Shaping a nanobody against a SET domain methyltransferase

The target is a SET domain protein-lysine N-methyltransferase from Verrucomicrobiota, possibly one domain of a longer protein. The site spans a helix bearing Glu48, Phe51 and His52, a loop and strand running from Phe58 to Trp64, and a patch around His86, Asp120 and Tyr121.

Target sequence: MSKIQKWTAEDFEIRTSTIEGAGMGLFARHAIGKEDTIGYYTGEVITEKEFHDPNRPFSAYVMWVTKDHILVGEGPKANYTRYINHDDEPNAFLVVSSRWKTARFQALRDIEPGEEILFDYGEDYWE

Starting nanobody: QVQLQESGGGLVQAGGSLRLSCAAAGRTSSLGFMGWFRQAPGKEREFVGTMRLSSGNTYYADSVKGRFIISRDNAKNTVYLQMNSLKPEDTAVYYCAAQGPYGVNFNNMKYWGQGTQVTVSS

Backbone model:
């Protein structure tokens, strides 16, 4: 079980997604090995009550770890993983830990340079 | 393995109301969120609102807050979009969409319906 993140923001490119309607996407600059940790989702931590506060600014970038630990992928606390989009033919998978309050993406297979990083919402893994 | 079917679209005068329905079928127990998107002619598809199915709590785009209300039936297989105080700018194809309990980007949902046309005349 991987605990070490090999990659940083410099190893990825943010540009128009290959997925229609998804806006920007995240692309590998280098080959990434199967099961390598691509990155941890980061952002402002809020509760479910705060998420539904009508005065809170809208964001489409949300990672729900627990009802008391929701990550909002906006602003300076967010990182490159906010740009990872869904596809039915994924090359990454999401691992969520309620104990450690983390959500991370790992490579599902070897990823070649230039590929968009993509995951399938229905293929979550838990620790 | 989830299929979504919208209904209830049509023509309505400005200031009027319309209620859209979205029925989910298949492995619906895997769903965490169901919601609505729209695409006007010549524009990008935009998020309208979503409901977290476990709680019934809702989350809306700023452009529709206070005018649109998402609700569901007790069976939790159908969600509705009540659209009030409609404006010509609300004219669009409205899509139902759904995904699991964890959202990374609501603008890129896993399951999509075929869409239903809403036309608001002045």
């Amino acid at each position: 079980m991987s605990k070490i993140q090999k990659w940083t923001a410099e190893d990825f490119e943010i540009r128009t997604s290959t997925i229609e309607g998804a806006g920007m996407g995240l692309f590998a600059r280098h080959a990434i090995g199967k099961e390598d940790t691509i990155g941890y989702y980061t952002g402002e931590v809020i509760t479910e009550k705060e998420f539904h506060d009508p005065n809170r600014p809208f964001s489409a970038y949300v990672m729900w770890v627990t009802k008391d630990h929701i990550l909002v992928g906006e602003g300076p606390k967010a990182n490159y993983t906010r740009y990872i989009n869904h596809d039915d033919e994924p090359n990454a998978f999401l691992v969520v830990s309620s104990r450690w309050k983390t959500a991370r993406f790992q490579a599902l297979r070897d990823i070649e340079p230039g590929e968009e990083i993509l995951f399938d919402y229905g293929e979550d893994y838990w620790e | 393995q989830v299929q979504l079917q919208e209904s209830g679209g049509g023509l309505v005068q400005a200031g009027g109301s319309l209620r859209l329905s979205c029925a989910a079928a298949g492995r619906t127990s895997s769903l965490g969120f169901m919601g609505w998107f729209r695409q006007a002619p010549g524009k990008e598809r935009e998020f309208v609102g979503t409901m977290r199915l476990s709680s019934g709590n809702t989350y809306y785009a700023d452009s529709v807050k206070g005018r649109f209300i998402i609700s569901r039936d007790n069976a939790k297989n159908t969600v509705y979009l009540q659209m009030n105080s409609l404006k010509p700018e609300d004219t669009a194809v409205y899509y139902c969409a759904a995904q699991g309990p964890y959202g990374v980007n609501f603008n890129n949902m896993k399951y999509w319906g075929q869409g239903t046309q809403v036309t608001v005349s002045s």

Residues are numbered sequentially along each chain, with no antibody numbering scheme. Nothing here is measured: the structures and all effects on binding are computed. Each mutant is built on the best design so far and compared with it.

After Ser55Trp, Val104Phe and Asn108Met, the binder likely binds more loosely. Its pose shifts. Trp55 has no steady contact where serine hydrogen-bonds to target Glu48, and Phe104 gives up a backbone bond to target Val62, resting on Phe58 and Ala60 instead. Met108 trades hydrogen bonds to target His86 and Tyr121 for greasy contacts around Met63 and Phe119. Losing these polar anchors may be the cost.

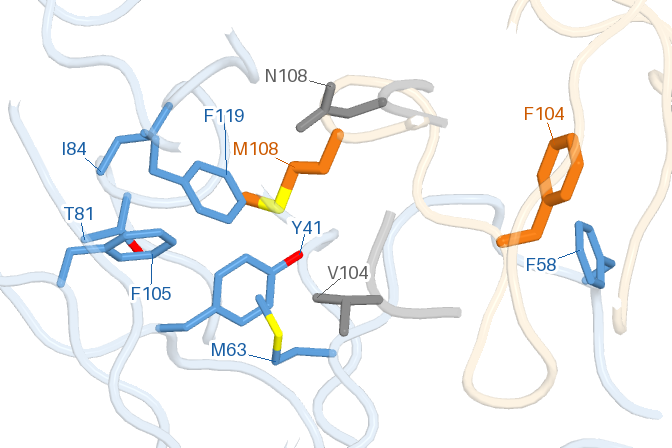
Asn108Met and Val104Phe near target Phe58, Met63 and Phe119, with the old binder laid onto the new pose, old side chains gray, new ones orange and target residues blue. Here and below, any dashes link polar atoms that lie close in one sampled model; the text goes by what most predictions agree on, which may be fewer bonds.

With Tyr59Phe, predicted affinity stays about where it was. This CDR2 ring still lies against target Phe51 and Phe58. Its hydrogen bond to the backbone of target Ser59 goes, so the hydroxyl seems dispensable here.

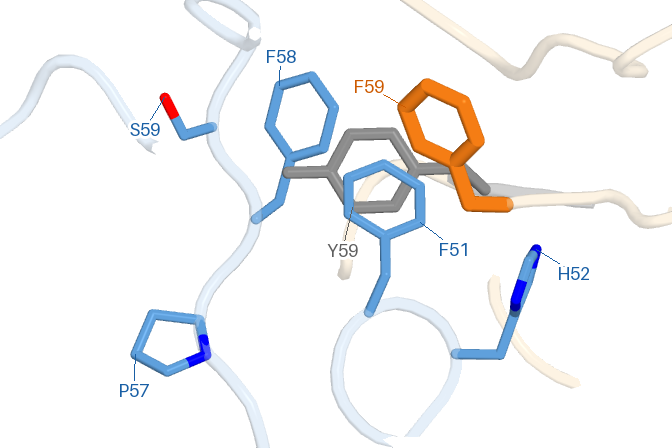
Tyr59Phe beside target Phe51, Phe58 and Ser59.

Between the best design so far and the Tyr59Arg, Lys110Asn mutant, neither is clearly the better predicted binder. Arg59 keeps contact with target Phe51 and Phe58 and hydrogen-bonds to the backbone of Phe51 and Arg56, its long side chain apparently standing in for the ring. In CDR3, Asn110 exchanges a salt bridge to target Asp120 for a hydrogen bond to His86.

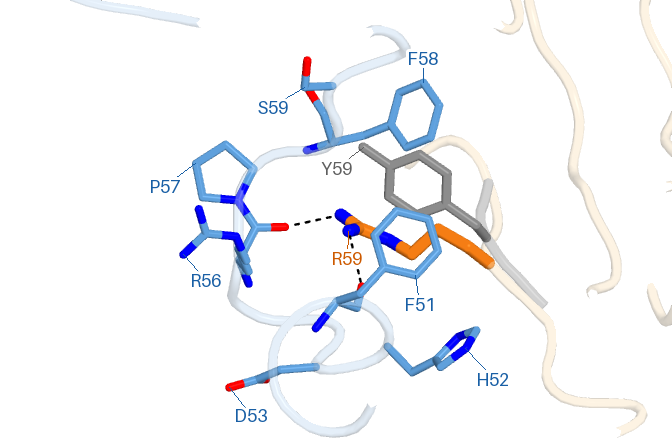
Tyr59Arg among target Phe51, His52, Arg56 and Phe58.

The modelled grip of the Arg52Phe, Phe106Ile, Lys110Thr mutant loosens sharply. No reliable pose emerges. The swaps remove salt bridges to target Glu48 and Asp120 and reshape the side chain touching target Phe51, Ala60 and Val62, but the blame cannot be divided.

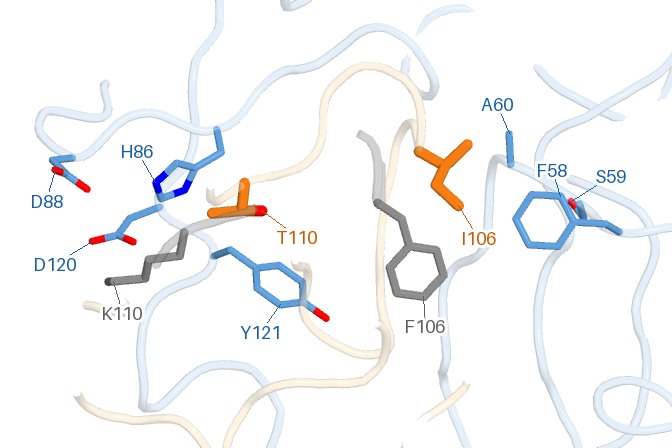
Phe106Ile and Lys110Thr with target Ala60, His86, Asp120 and Tyr121.

The predicted outcome of Phe33Tyr and Tyr59Glu is a loss of binding. In CDR1, Tyr33 still meets target Trp64, while Glu59 keeps only Phe58 of its former partners. A short acid may suit this aromatic patch less well than a ring or arginine, though the swaps are not separated.

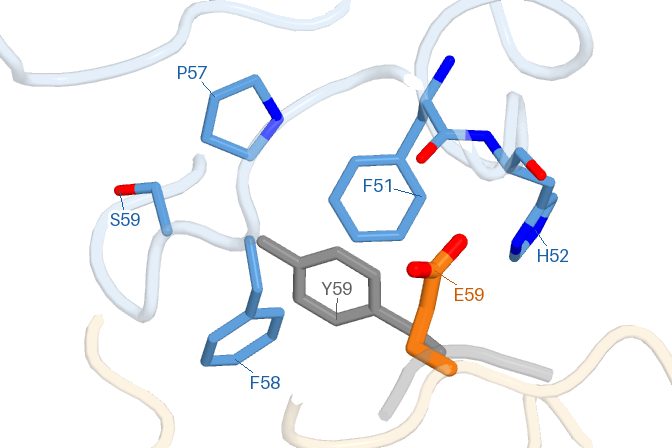
Tyr59Glu near target Phe51, Phe58 and Ser59.

When Asn108Lys and Met109Ile are introduced, predicted binding declines steeply. The complex has no trustworthy pose. Binder Met109 only grazes the target, whereas Asn108 nestles against target Ala22, Asn85 and His86. A long, charged lysine may not fit there, but isoleucine could also disturb the loop.

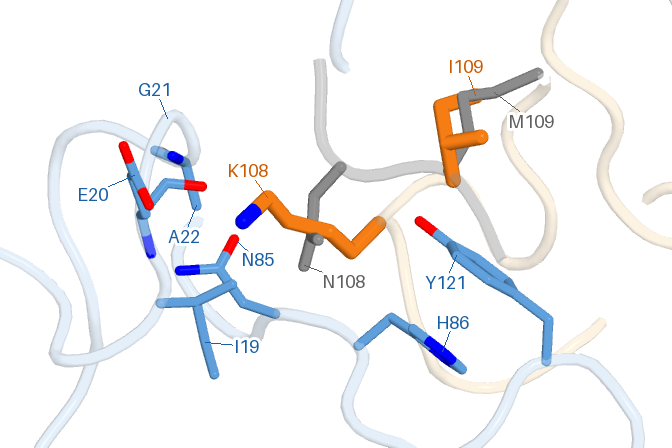
Asn108Lys and Met109Ile laid onto the earlier design's pose, near target Ala22, Asn85 and His86.

After Gly103Ile, the binder likely binds as before. Like glycine, this CDR3 isoleucine only brushes target Val62, Met63, Trp64 and Tyr121, so the added bulk finds nothing to hold.

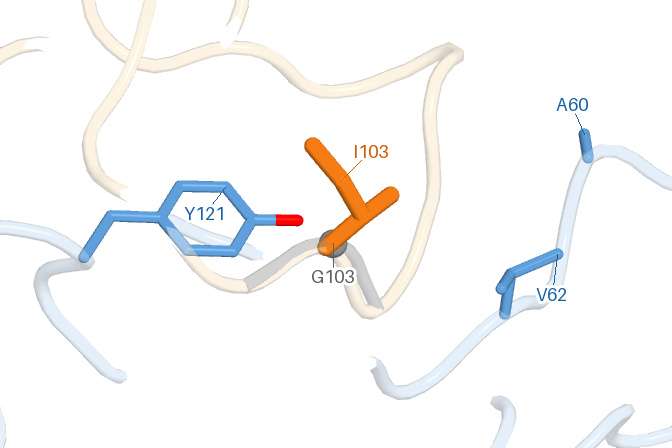
Gly103Ile beside target Ala60, Val62 and Tyr121.

With Phe33Asn, Gln99Phe and Asn108Gly, predicted affinity falls a long way. No dependable pose remains. The binder gives up the ring that meets target Trp64, the glutamine that hydrogen-bonds to Tyr121 and the asparagine that bonds to His86. Any of these could matter.

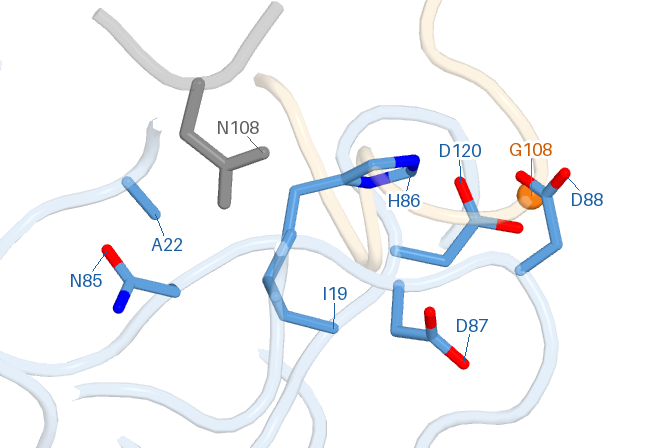
Asn108Gly laid onto the earlier design's pose, near target Ala22, Asn85 and His86.

Set the Arg52Tyr, Tyr102Arg, Gly103Ala mutant against the best design so far, and the prediction favors neither. Tyr52 loses the salt bridge to target Glu48 but leans on His52 and Trp64. Arg102 keeps target Trp126, forms a salt bridge with Asp124 and bonds to the backbone of Trp64, while Ala103 makes little contact. Gains and losses may cancel.

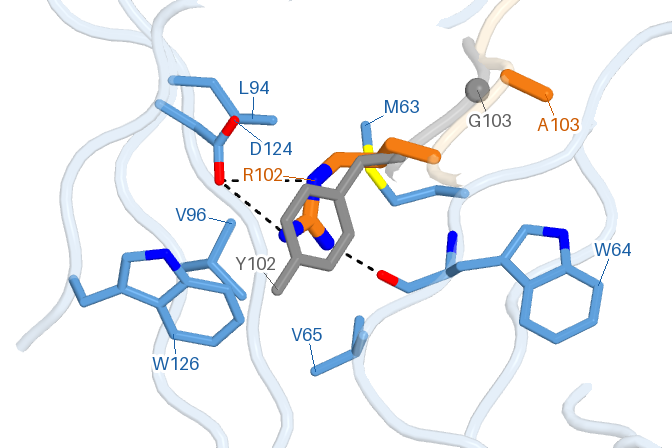
Tyr102Arg and Gly103Ala near target Trp64, Asp124 and Trp126.

The computed grip of the Asn108Ala, Lys110Arg mutant neither tightens nor loosens. Ala108 drops asparagine's hydrogen bonds and touches target Phe119. Arg110 preserves the salt bridge to target Asp120 and also reaches Trp126. Binder Asn108 is thus replaceable in this pairing, perhaps because arginine and new CDR3 backbone bonds compensate.

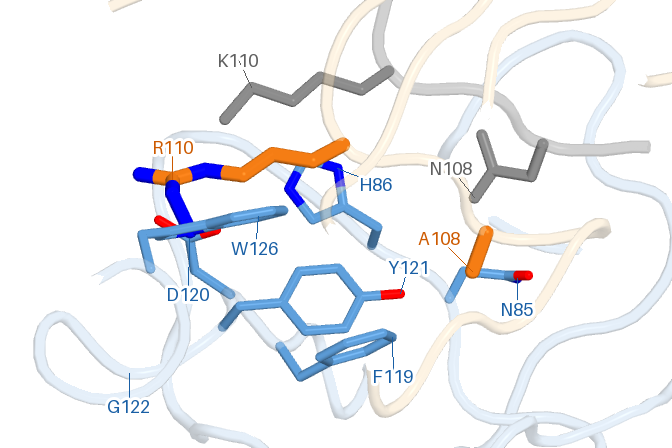
Lys110Arg and Asn108Ala near target Phe119, Asp120 and Trp126.

The expected outcome of Phe33Gly and Phe106Trp is a large loss of binding. No convincing pose is found. Glycine leaves no side chain to meet target Trp64, and tryptophan may crowd the space by target Phe51, Ala60 and Val62. Either could be responsible.

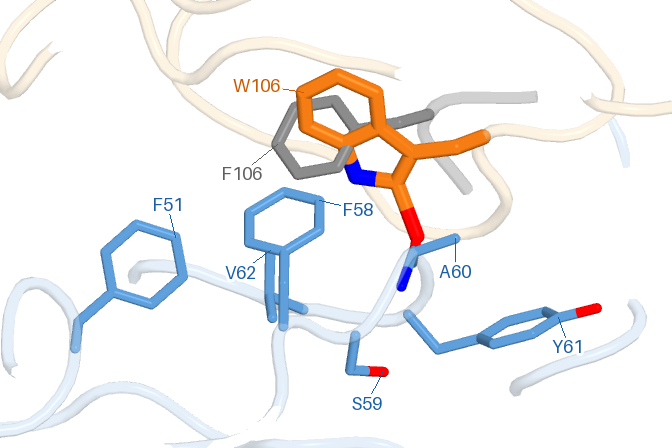
Phe106Trp with target Phe51, Ala60 and Val62.

When Val104Phe is introduced alone, predicted binding holds steady. The ring keeps the backbone bond to target Val62 and extends to Tyr41, Arg82, Ile84 and Phe105. The extra contact brings no evident gain, and this swap by itself does not account for the first mutant's decline.

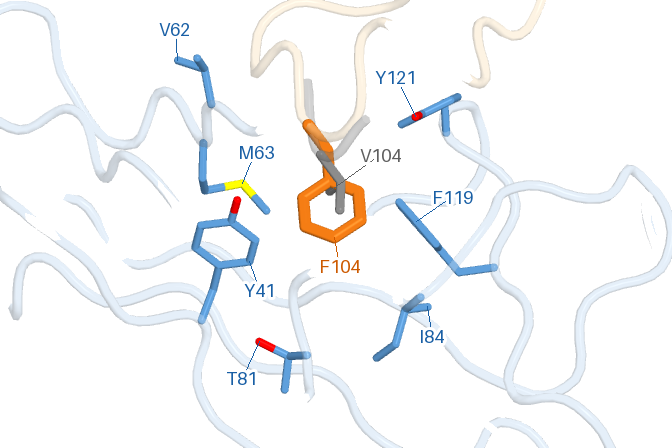
Val104Phe among target Tyr41, Met63, Ile84 and Phe119.

After Asn105Glu and Asn108Asp, the binder likely binds far more loosely. Its pose is unresolved. The original CDR3 asparagines hydrogen-bond to target Asn85 and the backbone of His86. Acidic side chains cannot donate such bonds, and their charge may be unwelcome near target Asp88 and Asp120.

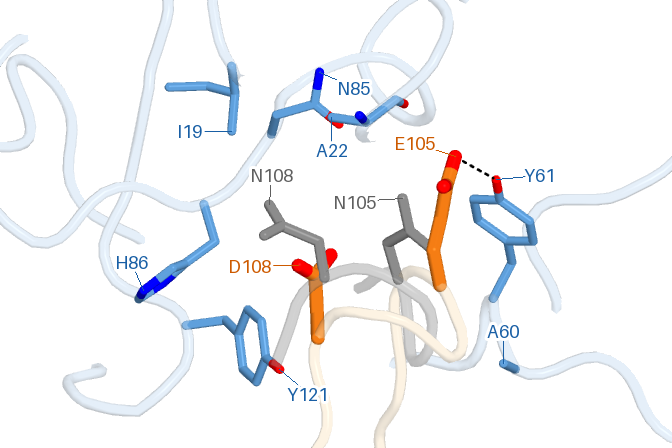
Asn105Glu and Asn108Asp near target Tyr61, Asn85 and His86.

With Asn57Arg, predicted affinity is essentially unchanged. This CDR2 arginine still touches target His52, but loses the hydrogen bond to Glu48 and forms no salt bridge in its place. Putting a positive charge near an acid does not guarantee a pairing.

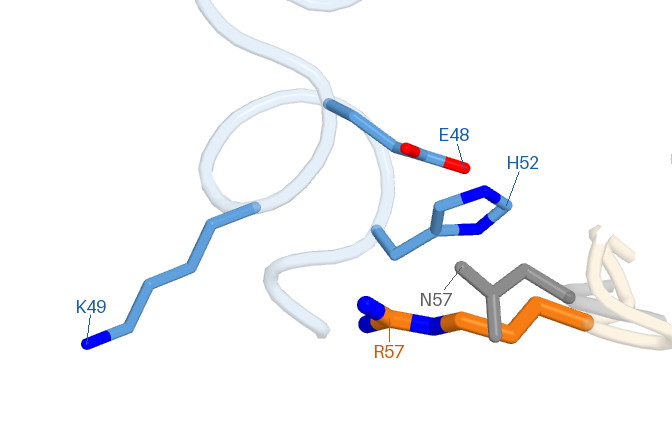
Asn57Arg beside target Glu48, Lys49 and His52.

Comparing the Gly103Arg mutant with the best design so far, the better predicted binder is the existing design. Arginine scarcely contacts the target, and CDR2 loses hydrogen bonds to target Glu48 and His52. The local contacts do not explain this, although the tolerance of isoleucine and alanine suggests that charge or length is the trouble.

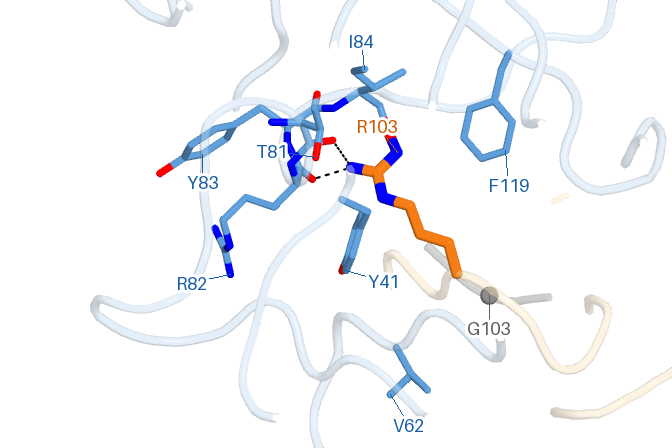
Gly103Arg near target Tyr41, Val62, Ile84 and Phe119.

The modelled grip of the Asn57Tyr, Tyr102Ile, Val104Ala mutant tightens. Tyr57 lies against target Glu48 and His52, replacing a hydrogen bond with a broad ring surface. Ile102 keeps target Trp126 but leaves Trp64, and Ala104 retains the backbone bond to target Val62 while releasing Met63 and Phe119. Smaller side chains may help CDR3 settle, though no single swap can take the credit. All three carry forward.

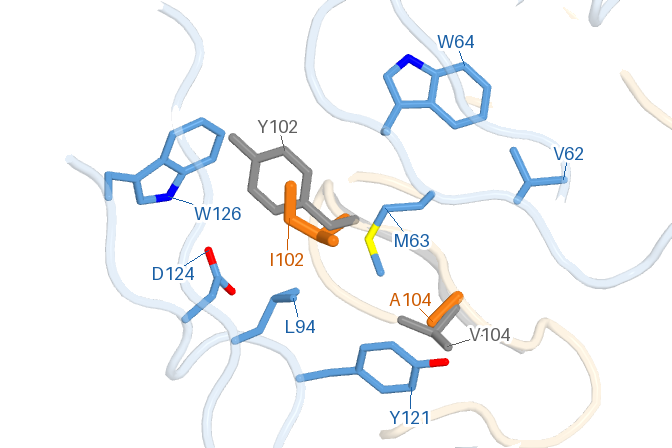
Val104Ala and Tyr102Ile near target Val62, Trp64, Tyr121 and Trp126.

The predicted outcome of Arg52Asn and Asn105Ile is a gain in binding. Asn52 replaces the salt bridge to target Glu48 with a hydrogen bond, and binder Ser55 and Tyr59 now bond to that glutamate too. Ile105 gives up contacts with target Tyr61 and Tyr121 and only skims Val62. The shorter residue at 52 may let CDR2 gather around the acid, but the swaps are not tested apart. Both are kept.

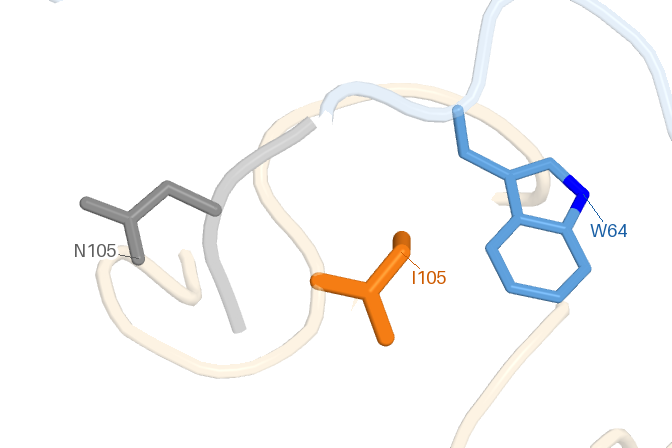
Asn105Ile with target Trp64, the old binder laid onto the new pose.

When Phe106Leu is introduced, predicted binding improves. Leucine touches the same target residues as the ring, Phe51, Ala60, Val62 and Trp64, and adds a backbone hydrogen bond with Val62. A more compact hydrophobic side chain probably lets the loop sit closer to the strand. This swap is kept too.

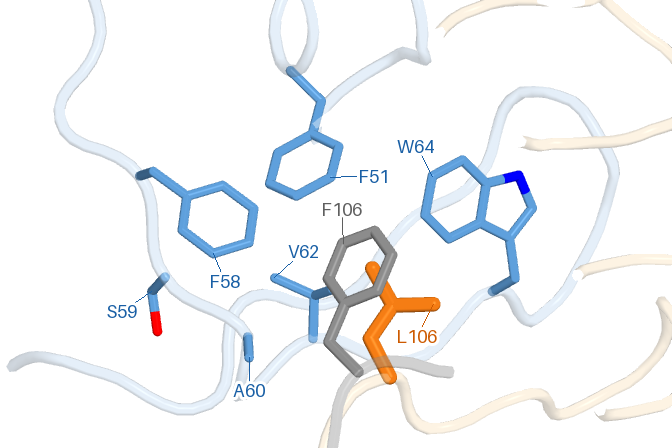
Phe106Leu among target Phe51, Ala60, Val62 and Trp64.

That mutant is the best design overall, predicted to bind far better than the start and with a confidently modelled interface. It carries Arg52Asn, Asn57Tyr, Tyr102Ile, Val104Ala, Asn105Ile and Phe106Leu.

Final nanobody: QVQLQESGGGLVQAGGSLRLSCAAAGRTSSLGFMGWFRQAPGKEREFVGTMNLSSGYTYYADSVKGRFIISRDNAKNTVYLQMNSLKPEDTAVYYCAAQGPIGAILNNMKYWGQGTQVTVSS

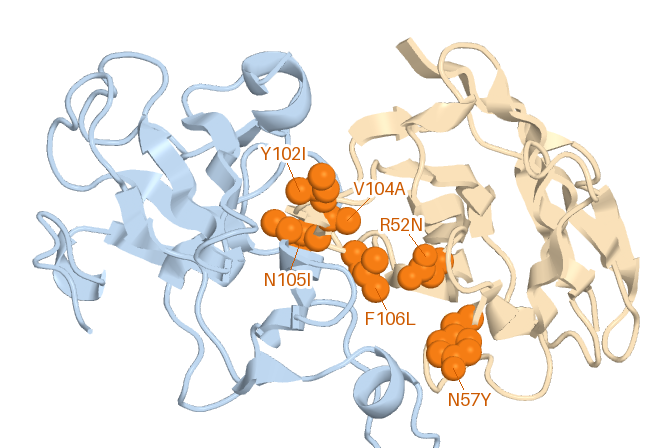
The whole final complex, with the target pale blue, the binder pale orange and side chains that differ from the start as orange spheres.

The predictions favor a CDR3 that pairs its backbone with the target's. In the final model, binder Gly103 and Ala104 bond to target Trp64, Leu106 to Val62 and Asn107 to Ala60. Modest hydrophobic side chains surround this pairing: Ile102 meets target Val96 and Trp126, Ile105 now reaches Met63 and Phe119, and Leu106 sits against Phe51. Only the leucine's benefit is isolated by a single swap.

In CDR2, the favored arrangement offers target Glu48 neutral hydrogen-bond donors from Asn52, Ser55 and Tyr59, with the rings of Tyr57 and Tyr59 against target His52. Binder Phe33 covers target Trp64, and framework Phe47 covers Phe58. At the other end, binder Asn108 bonds to the backbone of target His86, and Lys110 pairs with Asp88 and Asp120, though some substitutions at both positions are tolerated.

The predictions argue against arginine at binder position 103 and show no benefit from simply adding bulk at 103 or 104. More tentatively, since these swaps come in groups, they discourage acids at 59, 105 and 108, lysine at 108, tryptophan at 106 and removal of the ring at 33.